Target, a Staphylococcus sporulation control protein (possibly one domain of it): MFEKLLSSFGVSNLKVDTKVKGDKLYISDELIGTVYIKGGATEEVIDKIELTLIERIENTDPTSDFQTLENEIDRFEIKELIKVGEKENYQQSFTFKVNTIDLKHRPKKLILKTHVYLASSIDNYDEDEIKVIYR

Starting minibinder, 78 residues: NDDEEDAAEILAAIRAMKEEHYAHQDSVLESLKKSGENFDKSQVEKRLRDKFKVNMKIRIAKLVEEIEKRREERKKQQ

Predicted structure:
């Protein structure tokens, strides 16, 4: 344990990949999916997993440093202490009931951001495109 | 034991640096909101995160050096 911690300097090789069923959000439905986690060089503790649904839009201000802007649509947290062993495969399923009031302007595409909070190393992140299907 | 205490010290330092990072990030984001400038929150967060990774590696490497010196001193007292 100690020697591995020395060699890693708090950087985890843990991998995260989030998959949404069908890569789509039907406006009257929930996002259903799975966060796939592959343990790294040491045992890790996950404090929580945070899923954030955002809209990324073009910035029309030519003087801005930022080519895109971000609007947060909704957020979902899995607040569990999850122990993931060295190179262990772990799966966390989720049902994200999206508050659709912020979708009234009917965006075509959203981004699902995954943030895995690690107790003892730098956190891990993933992003996925989600197509929005309206009735 | 000494190995458990040294490991706990490193883990505590990592936790403290992460707390500092998130507090700093919140402050930067709040300042940008108050400025009225349009900004990309994810891009700001990524820039801060990239800097944090570099800074944490440096600070942890220094802490490891200090711990190795203490471990060497303990061997001399045996």
């Amino acid at each position: 344990m100690f020697e591995k911690l020395l060699s890693s300097f708090g950087v985890s090789n843990l991998k995260v990949d989030t998959k949404v069923k069908g890569d789509k959000l039907y406006i009257s439905d929930e996002l259903i999916g799975t966060v796939y986690i592959k343990g790294g060089a040491t045992e890790e503790v996950i404090d929580k997993i945070e899923l954030t649904l955002i809209e990324r839009i073009e910035n029309t201000d030519p003087t801005s440093d930022f080519q895109t802007l971000e609007n947060e649509i909704d957020r979902f947290e899995i607040k569990e202490l999850i122990k993931v062993g060295e190179k262990e495969n772990y799966q966390q399923s989720f049902t994200f009931k999206v508050n659709t009031i912020d979708l009234k302007h009917r965006p075509k595409k959203l981004i699902l951001k995954t943030h895995v909070y690690l107790a003892s190393s730098i956190d891990n992140y993933d992003e996925d495109e989600i197509k929005v299907i309206y009735r | 034991n000494d190995d458990e205490e040294d490991a706990a010290e490193i883990l505590a330092a990592i936790r403290a640096m992460k707390e500092e990072h998130y507090a700093h990030q919140d402050s930067v984001l709040e300042s940008l909101k108050k400025s009225g400038e349009n900004f990309d929150k994810s891009q700001v967060e990524k820039r801060l995160r990239d800097k944090f990774k570099v800074n944490m590696k440096i600070r942890i490497a220094k802490l490891v050096e200090e711990i190795e010196k203490r471990r060497e001193e303990r061997k001399k007292q045996q």

The modelled site had a greasy end, formed by target Phe2, Leu5, Leu6 and Phe9, and a more polar strand surface carrying Thr68, Glu70, Lys113, His115 and Tyr125. Target loops presented Phe66 and the stretch from Ala119 to Asp123. The binder met this surface with two helices and their connecting loop.

All structures and outcomes here were computed rather than measured, and real binding may differ. Each mutant was compared with the parent, the best design so far, and its edits were carried forward only if it did better.

The binder was first altered by K18R+D40S. Lys18, in helix 1, had hydrogen-bonded to the target backbone at Leu118 and Ser121 and formed a salt bridge with Asp123. Asp40, in the loop, had rested against target Phe66 and hydrogen-bonded to Thr68. The predicted grip was loosened. Arg18 reproduced the lysine's contacts, but Ser40 kept only Phe66. Losing the aspartate's bond may have mattered, even though binder Gln43 took over as Thr68's partner.

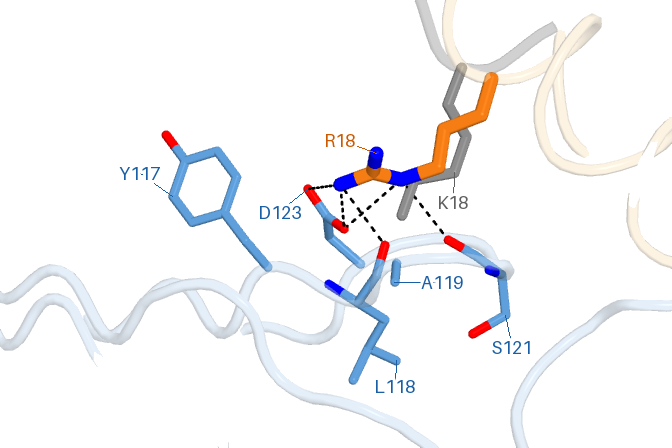
K18R near target Leu118, Ser121 and Asp123, with the old side chain gray, the new one orange and target residues blue. The close-ups each come from a single predicted structure, whose polar contacts are dashed; the text goes by what most predictions agree on, which may be fewer bonds.

I14T+Y22W+R49K changed Ile14, which lay against target Gly10, Ser120 and Ser121; Tyr22, which hydrogen-bonded to target His115, Asp123 and Tyr125; and Arg49, which leaned on that same Tyr125. With these in place, predicted binding was far weaker than for the parent. No reliable binding mode emerged. Tryptophan is bulkier than tyrosine and lacks its hydroxyl, a plausible but unproven cause.

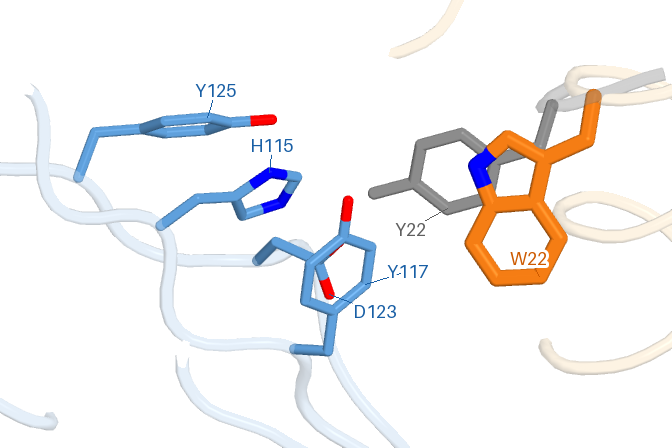
Y22W beside target His115, Asp123 and Tyr125.

I14F+R15W+F39R replaced Ile14 again, along with Arg15, which grazed target Ala119 and Ser120, and Phe39, which sat against target Phe66. Binding was presumably much reduced. The binder could not be placed with confidence. Two large rings may have crowded the target loop, while the arginine removed an aromatic pairing.

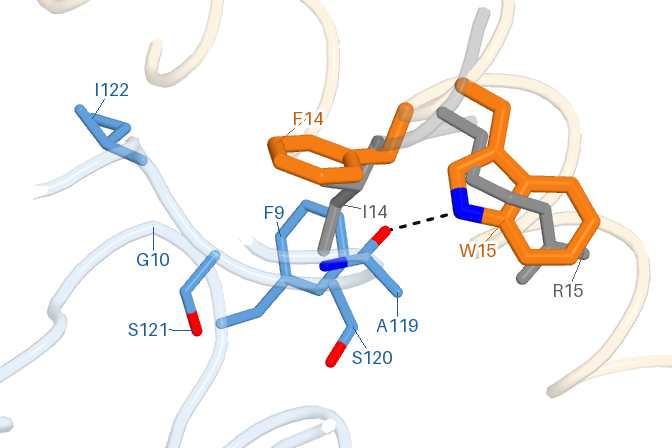
I14F+R15W near target Gly10, Ala119, Ser120 and Ser121.

E45K+R47K+K57R lay in helix 2, where Glu45 formed a salt bridge with target Lys113, Arg47 covered target Phe66 and Lys57 touched target Val11. The computed effect was strongly unfavorable for binding. Arg57 still reached Val11, but neither new lysine held a lasting contact, and binder Ser42 lost its backbone bond to target Glu70. Putting a positive charge opposite Lys113 was a likely cost.

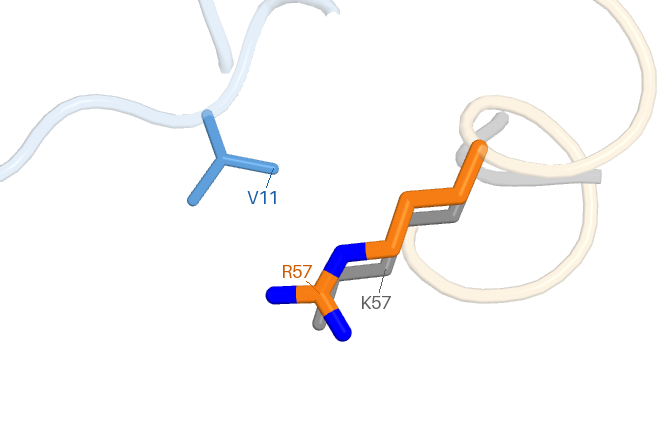
K57R beside target Val11.

D40F+R49I put hydrophobic side chains in place of Asp40, the partner of target Thr68, and Arg49, the neighbor of target Tyr125. The modelled grip was loosened. Phe40 lay against target Phe66 and Leu69, and Ile49 retained Tyr125. However, binder Phe39 shifted from Phe66 to Leu69, and Ser42 lost its bond to target Lys113. The new packing apparently did not repay the disturbed polar contacts.

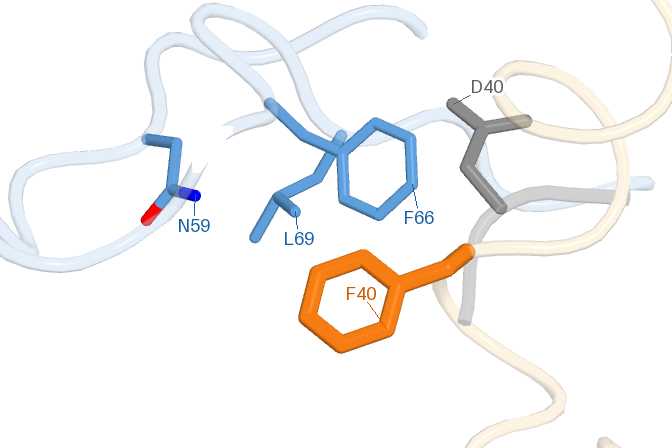
D40F near target Phe66 and Leu69, with the old binder laid onto the new pose.

D40T+Q43V changed two residues that touched target Phe66, with Asp40 also bonding to Thr68. Predicted binding was much weaker than for the parent. Both replacements kept Phe66, and Val43 also met target Glu70, but the bond to Thr68 vanished, as did binder Ser42's bond to target Lys113. Unlike glutamine, valine could not stand in as a hydrogen-bond partner, which may have deepened the loss.

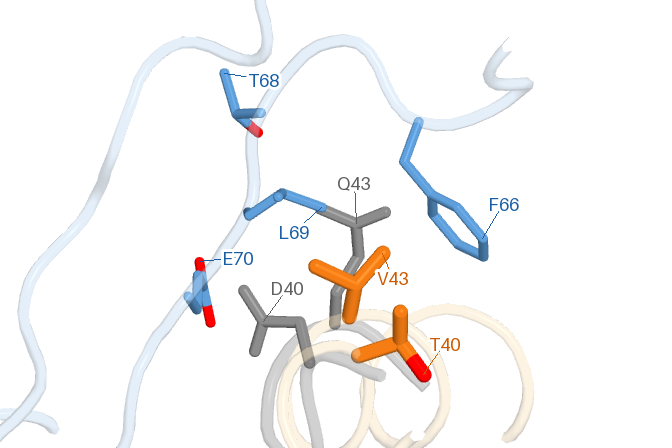
D40T+Q43V near target Phe66, Thr68 and Glu70, with the old binder laid onto the new pose.

I14V+S42T trimmed Ile14, beside target Gly10, Ser120 and Ser121, and added a methyl group to Ser42, which began helix 2 and hydrogen-bonded to target Glu70 and Lys113. Binding was presumably maintained, and the parent stayed. Val14 gave up only Gly10, Thr42 preserved the serine's bonds, and binder Arg15 gained a bond to target Ser120. Keeping a branched hydrophobe and a hydroxyl probably made these changes tolerable.

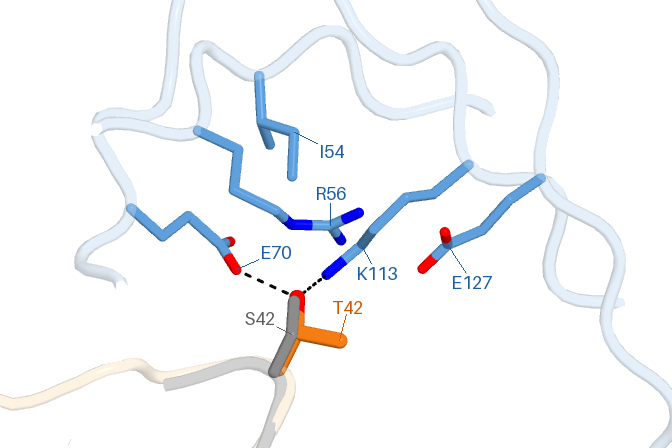
S42T beside target Glu70 and Lys113.

A7L+D40A+A61G edited Ala7, against target Phe2; Asp40, on target Phe66 and Thr68; and Ala61, against target Phe9. The predicted effect was unfavorable for binding. Leu7 added target Leu5, but Gly61 scarcely reached Phe9, and binder Ile67 and Arg71 left Phe2. Ala40 could not bond to Thr68, although binder Gln43 did. Glycine may also have made helix 2 less stable.

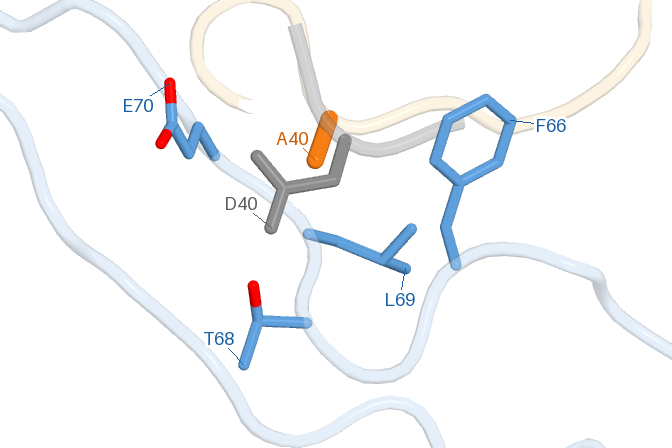
D40A near target Phe66 and Thr68.

The binder was next altered by Y22F+F39D. Tyr22 had bonded to target His115, Asp123 and Tyr125, and Phe39 had lain against target Phe66. The predicted grip was greatly loosened. Phe22 made only a glancing contact with Asp123, suggesting that the missing hydroxyl had held the ring in place. Asp39 touched target Leu69 instead of Phe66, and binder Asp40 lost Thr68, so the loop probably shared the blame.

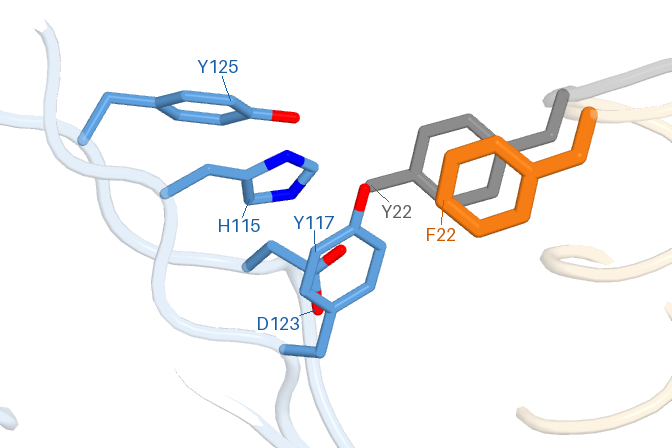
Y22F beside target His115, Asp123 and Tyr125.

I14L+Y22H revisited Ile14, on target Gly10, Ser120 and Ser121, and Tyr22, in its cluster of hydrogen bonds. Modelled binding was far weaker than for the parent. Leu14 kept Gly10 but lost both serines, and His22 only brushed target His115 and Asp123. Histidine is polar, but was probably too short to reach where the tyrosine hydroxyl had.

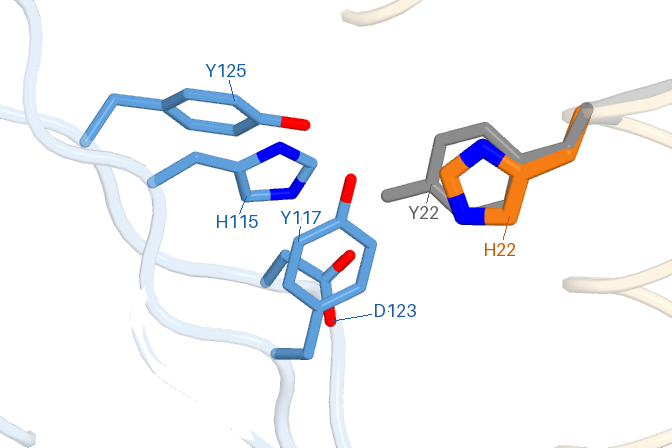
Y22H near target His115, Asp123 and Tyr125.

R15E+D40E reversed the charge of Arg15, at the edge of target Ala119 and Ser120, and lengthened Asp40, which bonded to target Thr68 near Glu70. Binding was presumably much reduced. Without a trustworthy pose, the cause remained unclear. If position 40 was responsible, keeping its charge was not enough and length mattered too.

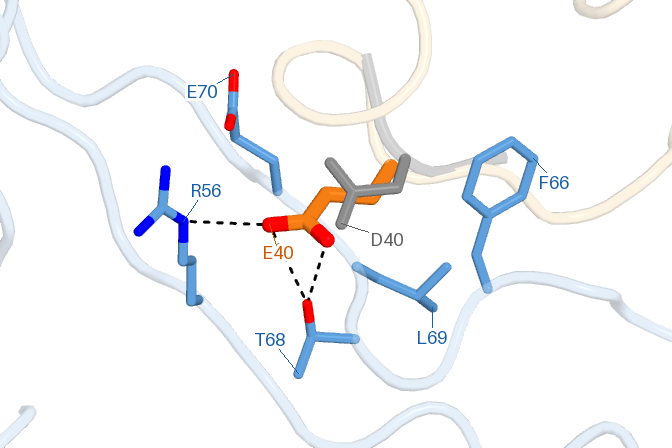
D40E near target Phe66, Thr68 and Glu70.

F39M+S42N replaced Phe39, against target Phe66, and Ser42, bonded to target Glu70 and Lys113. The computed effect was highly unfavorable for binding. Met39 found no stable partner, and Asn42 touched Glu70 without the former hydrogen bonds. Binder Tyr22 also lost target His115. New bonds from binder Asp40 and Gln43 to the target backbone apparently could not replace the ring and the small hydroxyl.

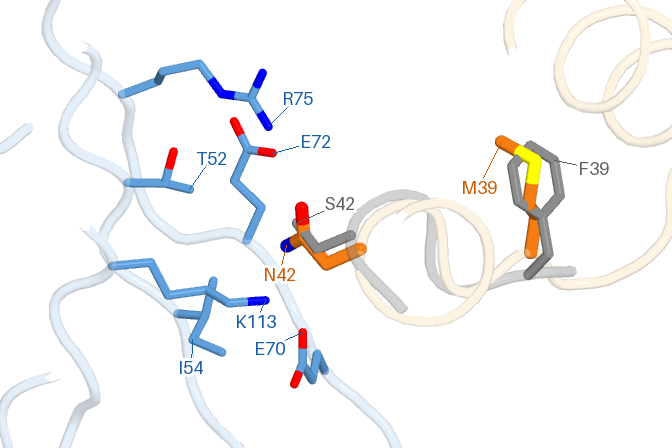
F39M+S42N near target Glu70 and Lys113, with the old binder laid onto the new pose.

I10F+K18L+Q43L altered Ile10, on target Phe2 and Leu5; Lys18, bonded to target Leu118, Ser121 and Asp123; and Gln43, on target Phe66. The predicted grip was severely loosened. No dependable complex was obtained. Leucine at position 18 could supply neither hydrogen bonds nor a salt bridge, making it a reasonable suspect among the three edits.

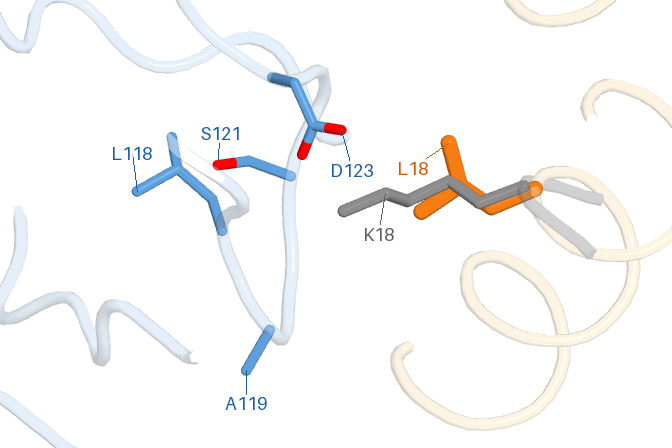
K18L near target Leu118, Ser121 and Asp123, with the mutant laid onto the parent's pose.

K41Q+S42T+K53V changed Lys41, close to the like-charged target Arg75; Ser42, bonded to target Glu70 and Lys113; and Lys53, against target Ile122. Predicted binding was stronger than for the parent, and this mutant took its place. Gln41 removed the charge near Arg75, Thr42 kept its bonds while also packing against Lys113, and Val53 gave Ile122 a hydrophobic partner. Binder Arg15 bonded to target Ser120, and Arg47 gained a salt bridge with target Asp65. S42T had been neutral alongside I14V, so removing the lysines may have helped, but no edit was isolated.

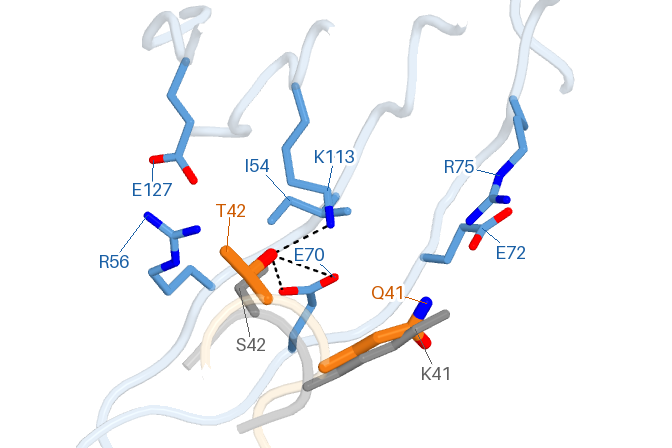
K41Q+S42T near target Glu70, Arg75 and Lys113.

R47K+V64R was made on this new parent, in which Arg47 engaged target Asp65 and Phe66, and Val64 sat against target Leu6. Binding was presumably reduced. Arg64 still touched Leu6, but binder Ile67 lost target Phe2. Lys47 again made no persistent contact, suggesting that arginine's reach and flat guanidinium group mattered beyond its charge.

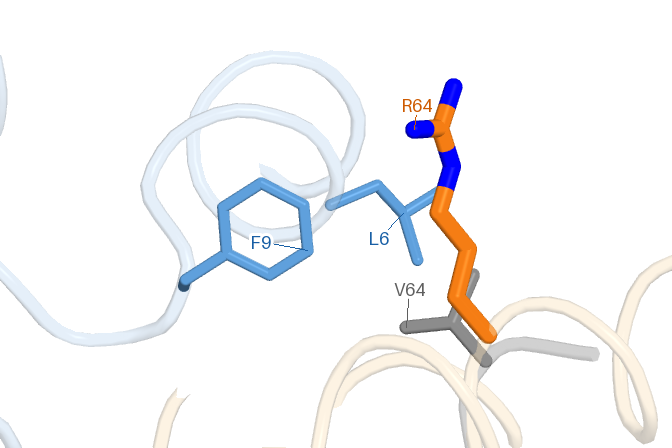
V64R beside target Leu6 and Phe9.

I10W+Q43E+I60Q edited Ile10, on target Phe2 and Leu5; Gln43, on target Phe66; and Ile60, on target Phe9. The predicted effect was unfavorable for binding. Trp10 extended to target Leu6 and Phe9, the other replacements kept their partners, and binder Arg71 gained a salt bridge with target Glu3. These contacts did not explain the decline. Possible costs were a polar amide against Phe9 and another acid near target Glu70.

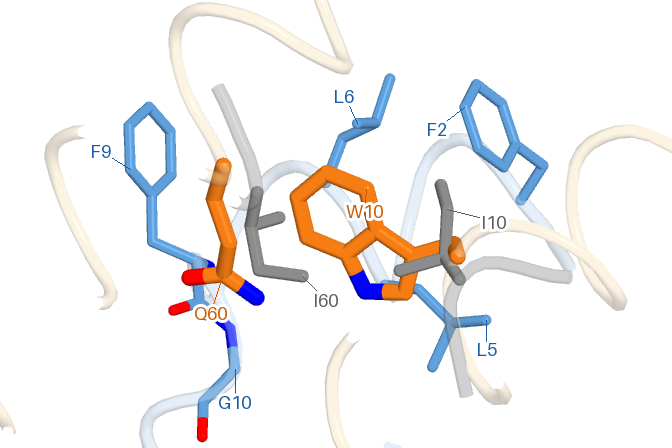
I10W+I60Q among target Phe2, Leu5, Leu6 and Phe9.

The binder was then altered by N38H+E68Q. Asn38, in the loop, had rested on target Leu69, while Glu68, in helix 2, had only skimmed target Phe2 and Leu6. The predicted grip was tightened, and this mutant became the parent. His38 kept Leu69 and added hydrogen bonds to target Asn71 and the backbone of Glu70. Gln68 remained marginal. The new bonds were the likelier explanation, though removing a charge beside the greasy patch could also have helped.

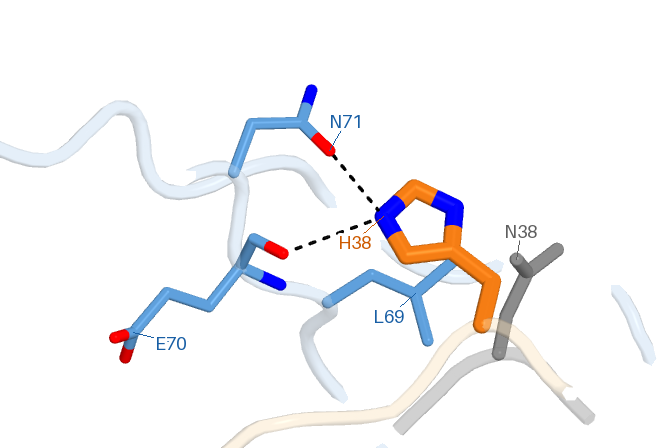
N38H beside target Leu69, Glu70 and Asn71.

D6E+E45D+I60R changed Asp6, against target Phe2; Glu45, paired with target Lys113; and Ile60, on target Phe9. Predicted binding was far weaker than for the parent. Glu6 kept Phe2, and Arg60 kept Phe9 while bonding to the target backbone at Ser7. Asp45, probably too short, lost the salt bridge. Helix 1 gained contacts with target Leu6 and Phe9 but loosened from Ser120, suggesting a costly shift.

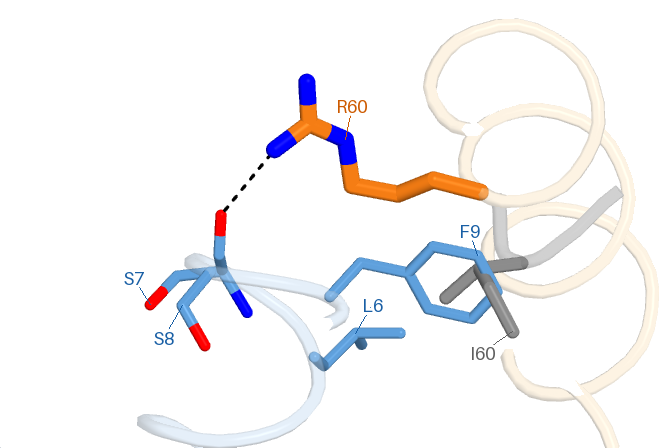
I60R near target Ser7 and Phe9.

I60Q+V64R replaced Ile60, on target Phe9, and Val64, on target Leu6 and Phe9. Binding was presumably reduced. Gln60 kept Phe9 and bonded to the target backbone at Leu6 and Ser7, while Arg64 retained only Leu6. Binder Leu11 and Arg15 again lost their packing against target Ser120. Extra hydrogen bonds seemed a poor exchange for compact hydrophobes on this patch.

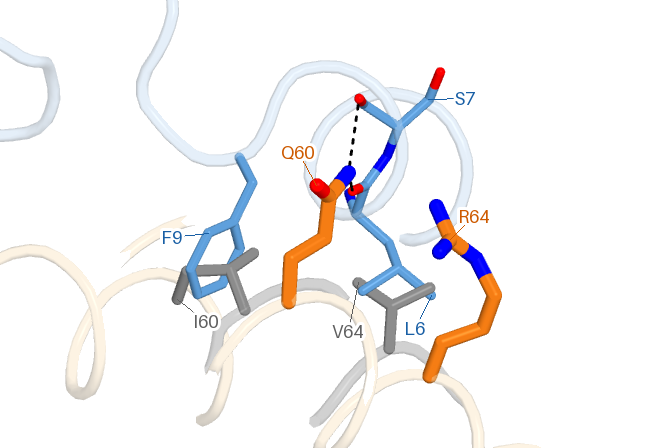
I60Q+V64R near target Leu6, Ser7 and Phe9.

The best design overall carried N38H+K41Q+S42T+K53V+E68Q. It was predicted to bind far better than the starting design, with a confidently modelled interface.

Its sequence: NDDEEDAAEILAAIRAMKEEHYAHQDSVLESLKKSGEHFDQTQVEKRLRDKFVVNMKIRIAKLVEEIQKRREERKKQQ

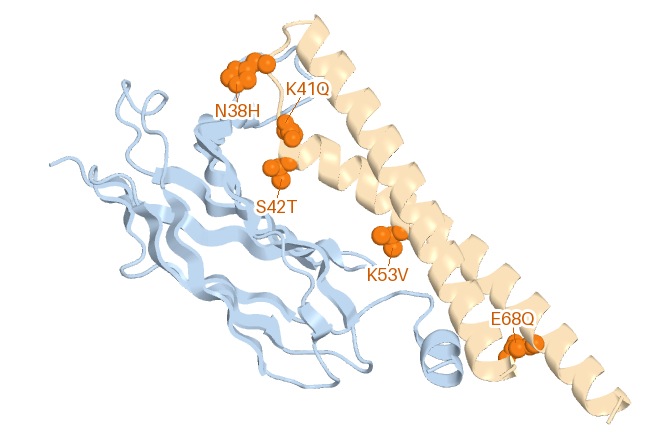
The whole final complex, with the target pale blue, the binder pale orange and the side chains that differ from the start as orange spheres.

Because the edits came in groups, the lessons for single positions remained inferences. At the greasy end, the predictions favored compact hydrophobes at binder positions 10, 60 and 64, against target Phe2, Leu5, Leu6 and Phe9. They also favored isoleucine or valine at 14, beside target Ser120, and valine at 53, against target Ile122. The polar surface called for precise partners: Lys18 for target Asp123 and the nearby backbone, Tyr22 for target His115, Asp123 and Tyr125, and the full length of Glu45 for target Lys113.

Around the binder's loop, the predictions favored His38 bonding to target Glu70 and Asn71, Phe39 and Arg47 against target Phe66, and Asp40 bonding to target Thr68. They preferred a neutral residue at 41, near target Arg75, and a small hydroxyl at 42, between target Glu70 and Lys113. The changes to avoid were replacing Tyr22, Phe39 or Asp40, even with close relatives, shortening or reversing the acid at 45, and putting long polar side chains at 60 or 64.